# Changing a minibinder against a secreted Zn-dependent protease from Pseudoxanthomonas

Target protease: MSVSTPSTEPGARAIVVDIQHELRWWREHYQQTGRGGFAQAEPTLKFAYDSYLLHPHERLHALWPDIHRRYALLPAHEQLGRAQAERIIAEVWQHIHGDAPTA

Starting binder: SIIRLDDLSPDDAQSARLIIRFLSAMRRGEGVKSLRDFVRRLSPAERAEYADAIDDLIARGQFRILSATPDGALFEVRFRGRTLRVALLN

This is the structural model for those sequences.
């Protein structure tokens, strides 16, 4: 069994996410854990996926300066406080990677 | 979380492959201006291979660039009720 990225020509890498599917998963996750605020978190969740897709093999801690710079470019009404945004972004990274080494 | 092409229906996977090829050509600066332009450049064999995907994406596909950096580009693609984020990495 192979974990495949989308089929691409040699010399180029492509990574694909169905963002509607992922956001449905997060909406259900917020509901199941009793956690409010999915609507307010949605732009940050999208941003986290977009950030991951551009750097899928990088460690998150190395990316924080770039992430902070780009997050600040979002419309102000889409932004959360830094600590909350960082938690959401880290949760997305952990969810995508799945498991015990990051816990 | 990350879509594996093998997890899509055969038709959706074929469409995703065509989108990836098109965006890659655009990113590499091959003078490709639109999906129609890219399709026009395909060989007869390639057009036959992707015939259903071509019809679907030209008729109903919507795509736009979300971000471009020296290391890659991120696109949003909508088709068949899906909203895909496609990242092309250098």
């Amino acid at each position: 069994m192979s974990v495949s990225t989308p089929s691409t020509e040699p010399g180029a890498r492509a990574i694909v996410v169905d963002i509607q599917h992922e956001l449905r998963w997060w909406r259900e996750h917020y509901q199941q854990t009793g956690r409010g605020g999915f609507a307010q978190a949605e732009p940050t969740l999208k941003f986290a996926y977009d950030s991951y897709l551009l750097h899928p093999h990088e460690r998150l801690h190395a990316l924080w300066p770039d992430i902070h710079r780009r997050y600040a470019l979002l419309p102000a009404h889409e932004q959360l406080g830094r600590a909350q945004a960082e938690r959401i972004i880290a949760e997305v990274w952990q969810h995508i990677h799945g498991d015990a080494p990051t816990a | 979380s990350i879509i594996r092409l093998d997890d899509l229906s055969p038709d959706d996977a074929q469409s995703a492959r065509l989108i990836i090829r098109f965006l890659s050509a655009m990113r590499r600066g091959e003078g490709v201006k639109s999906l129609r332009d890219f399709v026009r450049r395909l060989s007869p064999a390639e057009r036959a291979e992707y015939a259903d995907a071509i019809d679907d994406l030209i008729a109903r596909g919507q795509f736009r660039i979300l971000s471009a950096t020296p290391d890659g580009a991120l696109f949003e693609v909508r088709f068949r009720g899906r909203t895909l984020r496609v990242a092309l990495l250098n």

All structures and outcomes here are computed predictions, and none has been tested by experiment.

## Arg4→His

Arg4→His likely makes the binder neither tighter nor looser than the starting design, our initial baseline. This loop arginine only grazes target Ser2 and Ser4, and histidine finds no lasting partner. Binder Arg21 also loses its salt bridge to target Glu9. The baseline stays, as it does whenever a variant ties or falls behind.

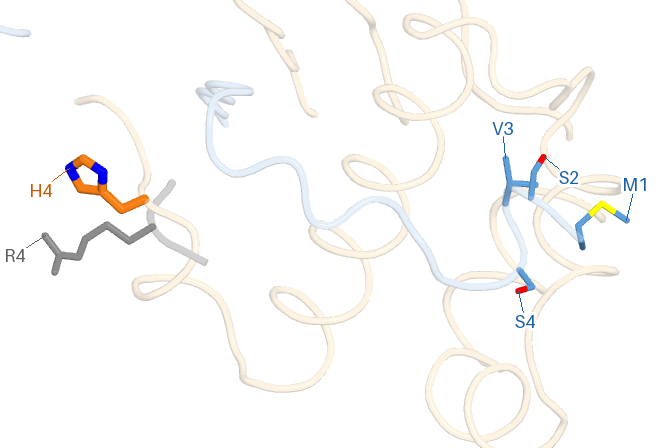
Arg4→His near target Ser2 and Ser4, with the old side chain gray, the new one orange and target residues blue. Each close-up shows one of several predicted models, with close polar atoms joined by dashes; the text follows the consensus of the predictions, so the two can differ.

## Leu5→Val

For predicted binding, Leu5→Val is neutral. This loop position trades a glancing touch on target Ser4 for packing on Val16, which binder Ile20 now meets too. Losses may offset those gains: binder Ile3 leaves target Asp18, and the Arg21 salt bridge opens.

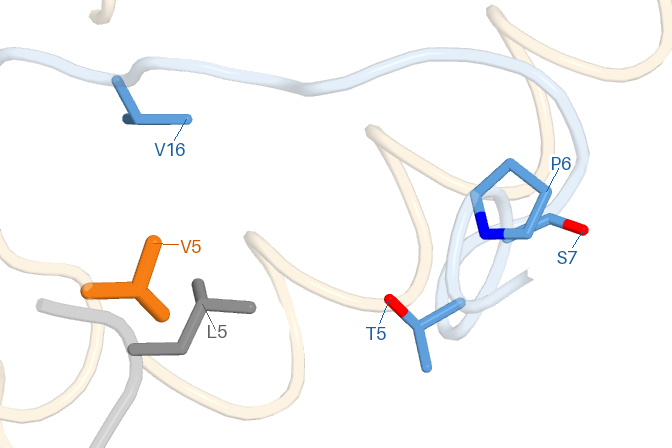
Leu5→Val with target Thr5, Pro6, Ser7 and Val16.

## Leu88→Ile

The computed verdict on Leu88→Ile is an equivalent binder. Either isomer rests against target Ala14 from the binder's third strand, so moving the side chain's branch point seems to matter little here.

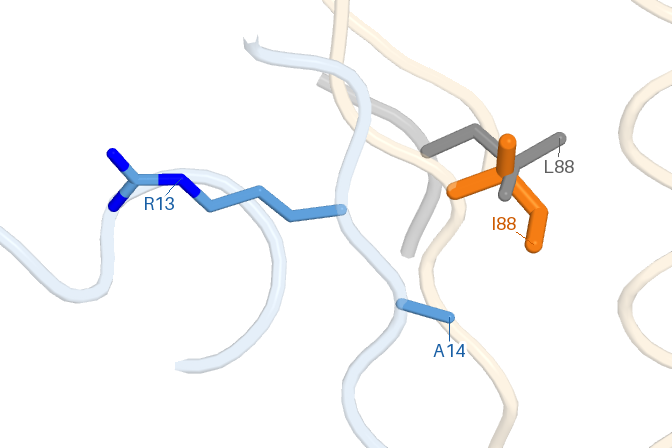
Leu88→Ile beside target Arg13 and Ala14.

## Asp71→Met/Leu89→Lys

After Asp71→Met/Leu89→Lys, the modelled interface is less stable. Loop position 71 has no steady target contact either way. In the third strand, Leu89 makes a backbone hydrogen bond with target Arg13 and nestles against Ile15, Leu54 and Pro56. Lysine exchanges all this for a hydrogen bond to the target's Leu54 backbone. A charge probably suits this nonpolar patch poorly, though neither change is tested alone.

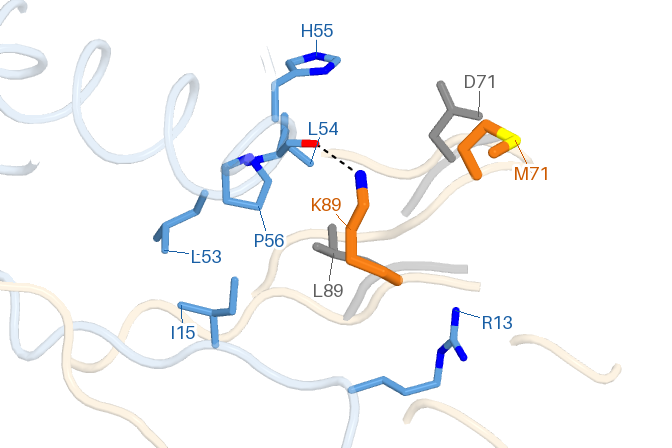
Leu89→Lys and Asp71→Met, with target residues including Arg13, Ile15, Leu54 and Pro56.

## Arg82→Asn

Arg82→Asn is expected to leave binding about as tight as before. The shorter, neutral side chain gives up a salt bridge from the third strand to target Asp18, merely brushing Asp18 and Gln20. The binder shifts and loses the Arg21 salt bridge, while its Leu5 reaches target Val16, perhaps compensating.

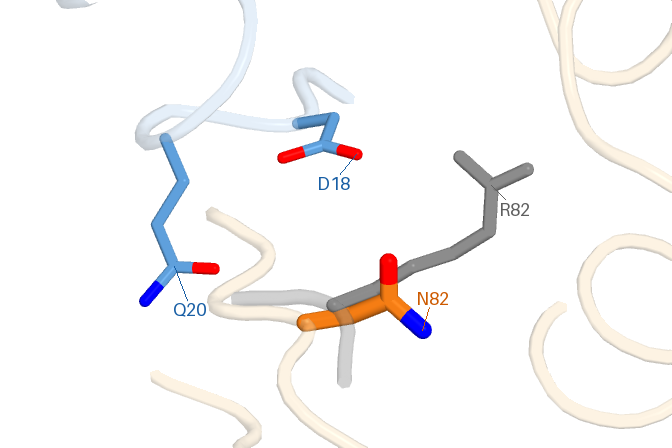
Arg82→Asn with target Asp18 and Gln20.

## Ser67→Phe/Ala87→Ile

As far as predicted binding goes, Ser67→Phe/Ala87→Ile is highly detrimental. In the baseline, first-strand Ser67 skims target Leu54, while third-strand Ala87 pairs its backbone with target Ile15 and sits against Leu53. The variant cannot be placed reliably on the target. Crowding is a reasonable guess, but either larger residue could be responsible.

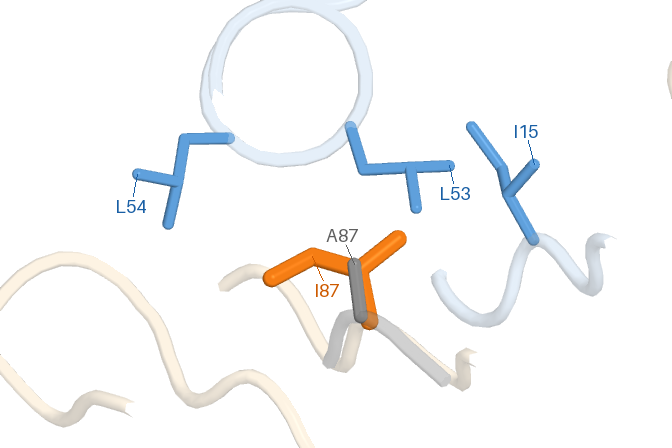
Ala87→Ile with target Ile15, Leu53 and Leu54.

## Arg17→Asn/Arg21→Asn

Arg17→Asn/Arg21→Asn yields a binder predicted to match the baseline. In the first helix, position 17 gains only a faint touch on target Ser4, and position 21 loses its salt bridge to target Glu9. That charge pair appears dispensable.

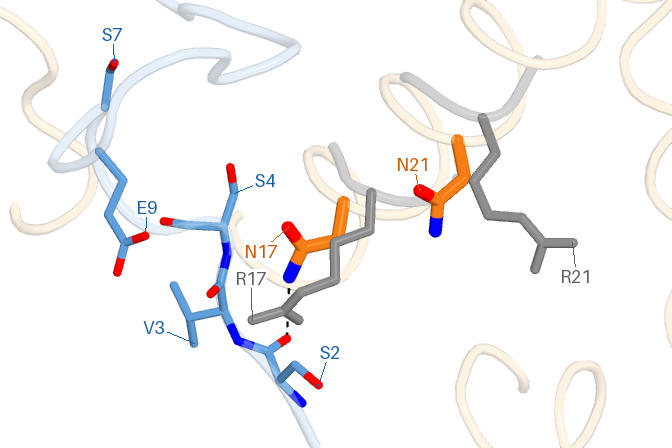
Arg17→Asn and Arg21→Asn, with target residues including Ser4 and Glu9.

## Ile65→Phe/Leu88→Ile

With Ile65→Phe/Leu88→Ile, the predicted interface is far more stable, and this variant becomes the baseline. The contacts do not explain why: first-strand position 65 has no steady target partner before or after, and position 88 slips from packing on target Ala14 to grazing Arg13 and Ala14.

Since Leu88→Ile alone is neutral, Phe65 seems necessary for the gain, by itself or together with Ile88. Its ring might improve packing within the binder.

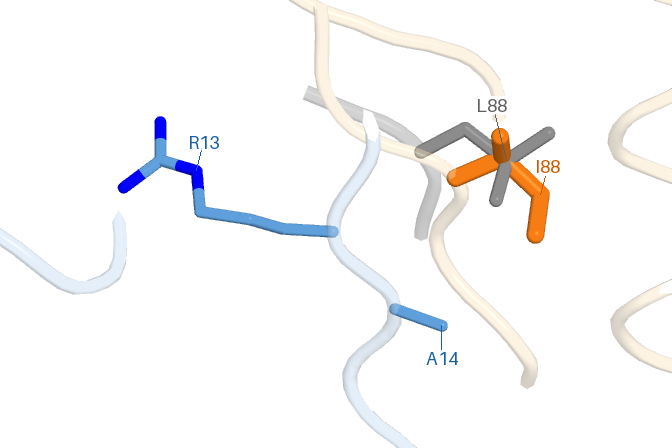
Leu88→Ile near target Arg13 and Ala14.

## Gly61→Ala

Gly61→Ala likely neither tightens nor loosens binding relative to the new baseline. Neither loop residue engages the target, and binder Ile3 loses its packing on target Val16 at no evident cost.

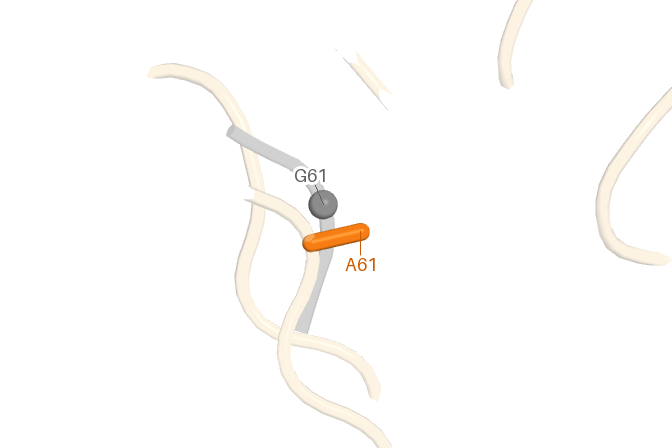
Gly61→Ala, with no target residue close enough to draw.

## Ile20→Leu

For modelled binding, Ile20→Leu is detrimental. From the first helix, isoleucine covers target Ala14 and Val16, whereas leucine reaches only Ala14. Binder Arg85 also comes off target Leu53. Both isomers are hydrophobic, so shape probably makes the difference.

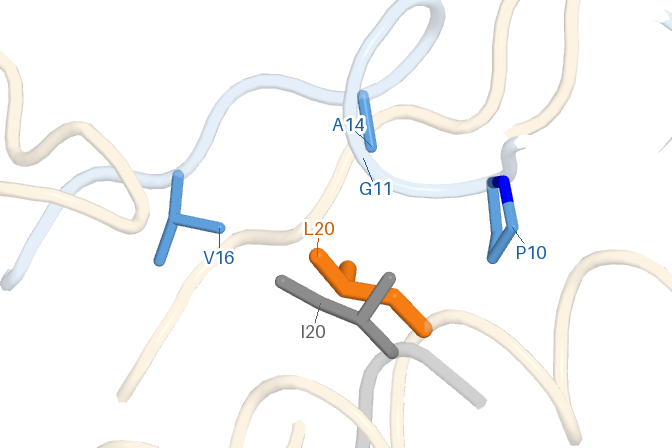
Ile20→Leu with target Pro10, Gly11, Ala14 and Val16.

## Tyr50→Asn

The prediction for Tyr50→Asn is an equivalent binder. This third-helix position holds no steady contact with the target in either form, which may be why it tolerates swapping a ring for a small amide.

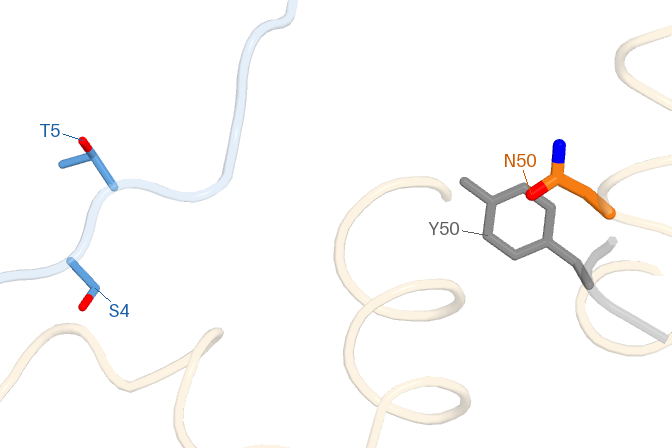
Tyr50→Asn with target Ser4 and Thr5.

## Arg17→Glu/Ala87→Trp

After Arg17→Glu/Ala87→Trp, the computed interface is much less stable. Helix position 17 remains without a target partner. Trp87 keeps the backbone bond to target Ile15 and spreads over Ala14, Ile15 and Leu53, while binder Ser67 meets target Leu54. However, binder Leu89 loses target Ile15 and Pro56, and binder Ile3 loses target Val16.

The bulky ring may gain contacts at its neighbors' expense, although the charge reversal at 17 could contribute.

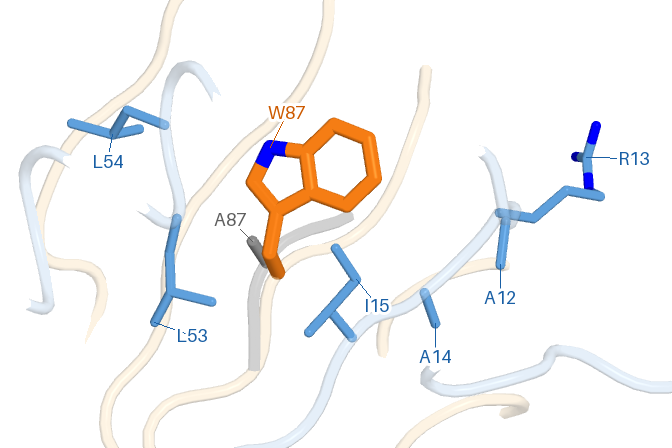
Ala87→Trp, with target residues including Ala14, Ile15 and Leu53.

## Arg82→Lys

Arg82→Lys is predicted to bind about as tightly as the baseline. Lysine keeps the positive charge but hardly reaches target Asp18, where arginine both packs and forms a salt bridge. As with asparagine, the bridge seems optional.

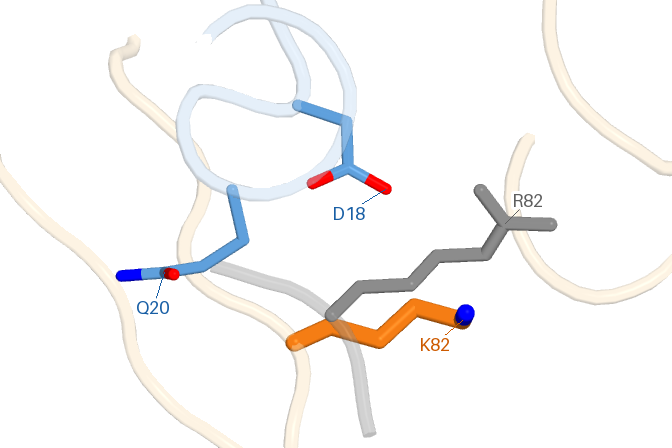
Arg82→Lys beside target Asp18 and Gln20.

## Arg4→Trp

In terms of expected binding, Arg4→Trp is detrimental. Neither loop residue contacts the target steadily. Elsewhere, binder Arg85 gains target Val17 and binder Ile3 loses target Val16. That same loss is harmless with Gly61→Ala, so the contacts leave this result unexplained.

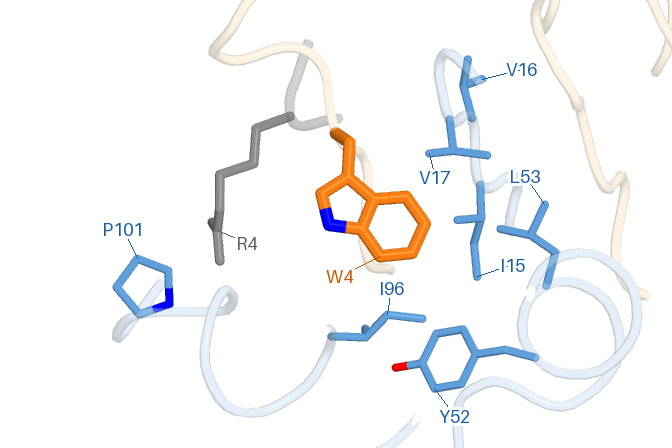
Arg4→Trp, with target residues including Val16, Val17 and Tyr52.

## Ile3→Val

The computed verdict on Ile3→Val is a comparable binder. The shorter loop residue lies against target Asp18 instead of Val16, apparently an even trade.

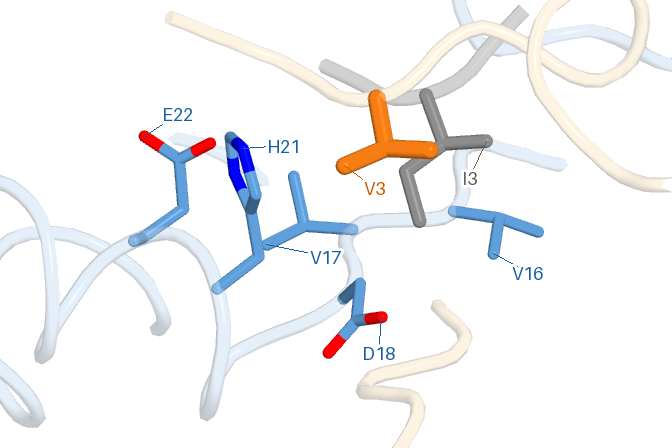
Ile3→Val near target Val16, Val17 and Asp18.

## Gly81→Ser

After Gly81→Ser, the modelled interface is about as stable as before. The loop glycine's faint touch on target Gln20 disappears, as does binder Ile3's packing on target Val16. Neither contact looks essential.

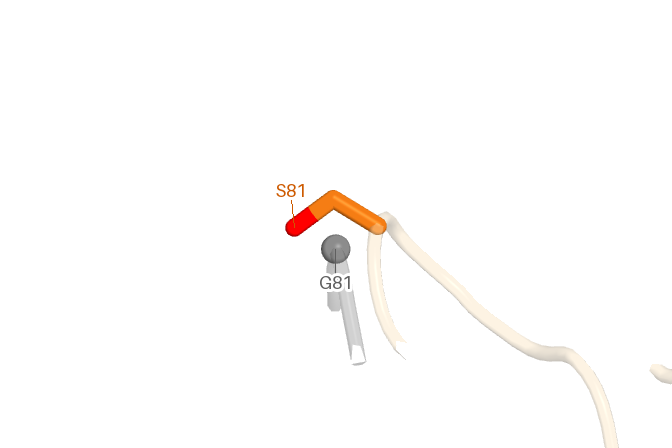
Gly81→Ser, with no target residue near enough to show.

## Ala16→Leu

Ala16→Leu is predicted to make a tighter binder, and it joins the baseline. Alanine in the first helix has no steady target contact, but leucine reaches target Val16. Covering more of that nonpolar side chain plausibly explains the gain, even though binder Ile2 loses target Tyr52.

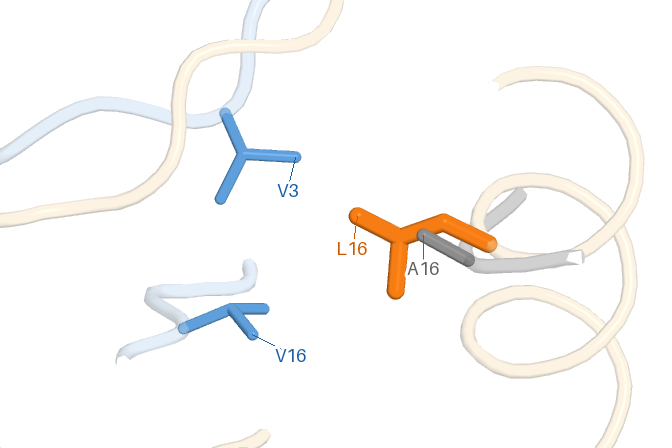
Ala16→Leu with target Val3 and Val16.

## Thr83→Phe/Val86→Trp

For predicted binding, Thr83→Phe/Val86→Trp is strongly detrimental. In the third strand, Phe83 keeps the backbone bond to target Ile19 but moves its packing from Ile19 to Gln20. Position 86 still meets target Val16.

The whole binder shifts: its Ile20 trades target Ala14 for Gly11, its Ile3 loses target Val17, and its Arg85 loses target Leu53. New contacts with target Tyr52 and Pro10 do not compensate. One or both rings may be too bulky for the original fit.

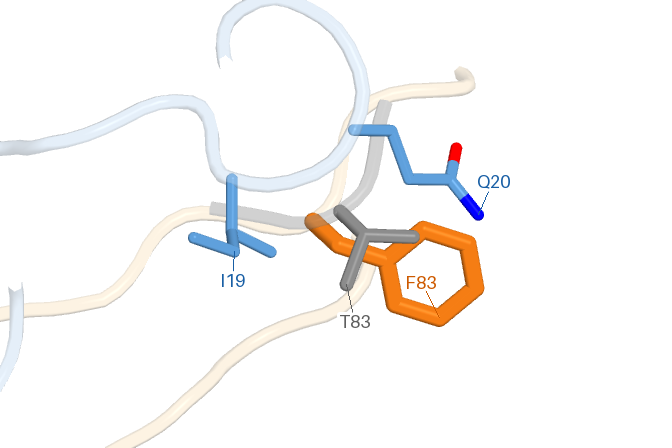
Thr83→Phe beside target Ile19 and Gln20.

## What this target wants from a binder

The best design carries Ala16→Leu/Ile65→Phe/Leu88→Ile. It is predicted to bind far better than the start, with a confidently modelled interface.

Final binder: SIIRLDDLSPDDAQSLRLIIRFLSAMRRGEGVKSLRDFVRRLSPAERAEYADAIDDLIARGQFRFLSATPDGALFEVRFRGRTLRVAILN

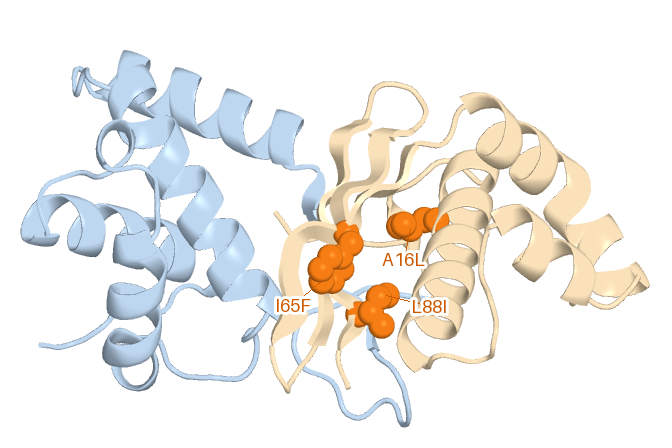
The final complex, with the target pale blue, the binder pale orange and side chains that differ from the start as orange spheres.

The predictions favor a binder strand paired along the target's strand, with backbone hydrogen bonds from binder Thr83, Arg85, Ala87 and Leu89 to target Ile19, Val17, Ile15 and Arg13, respectively.

Around this pairing, they favor well-fitted nonpolar side chains. Binder Leu16, Leu84 and Val86 gather on target Val16, binder Ile20 covers target Ala14, and binder Leu74 and Leu89 cover the patch around target Leu54. Away from direct contact, Phe65 is favored alongside Ile88. Binder Arg85 keeps a salt bridge to target Asp50, though no variant tests it, while the bridges from binder positions 21 and 82 appear expendable.

The predictions argue against leucine at binder position 20 and tryptophan at 4. With less certainty, because these changes come in pairs, they also disfavor lysine at 89, bulky replacements for Ala87, and aromatic rings at 83 and 86 together.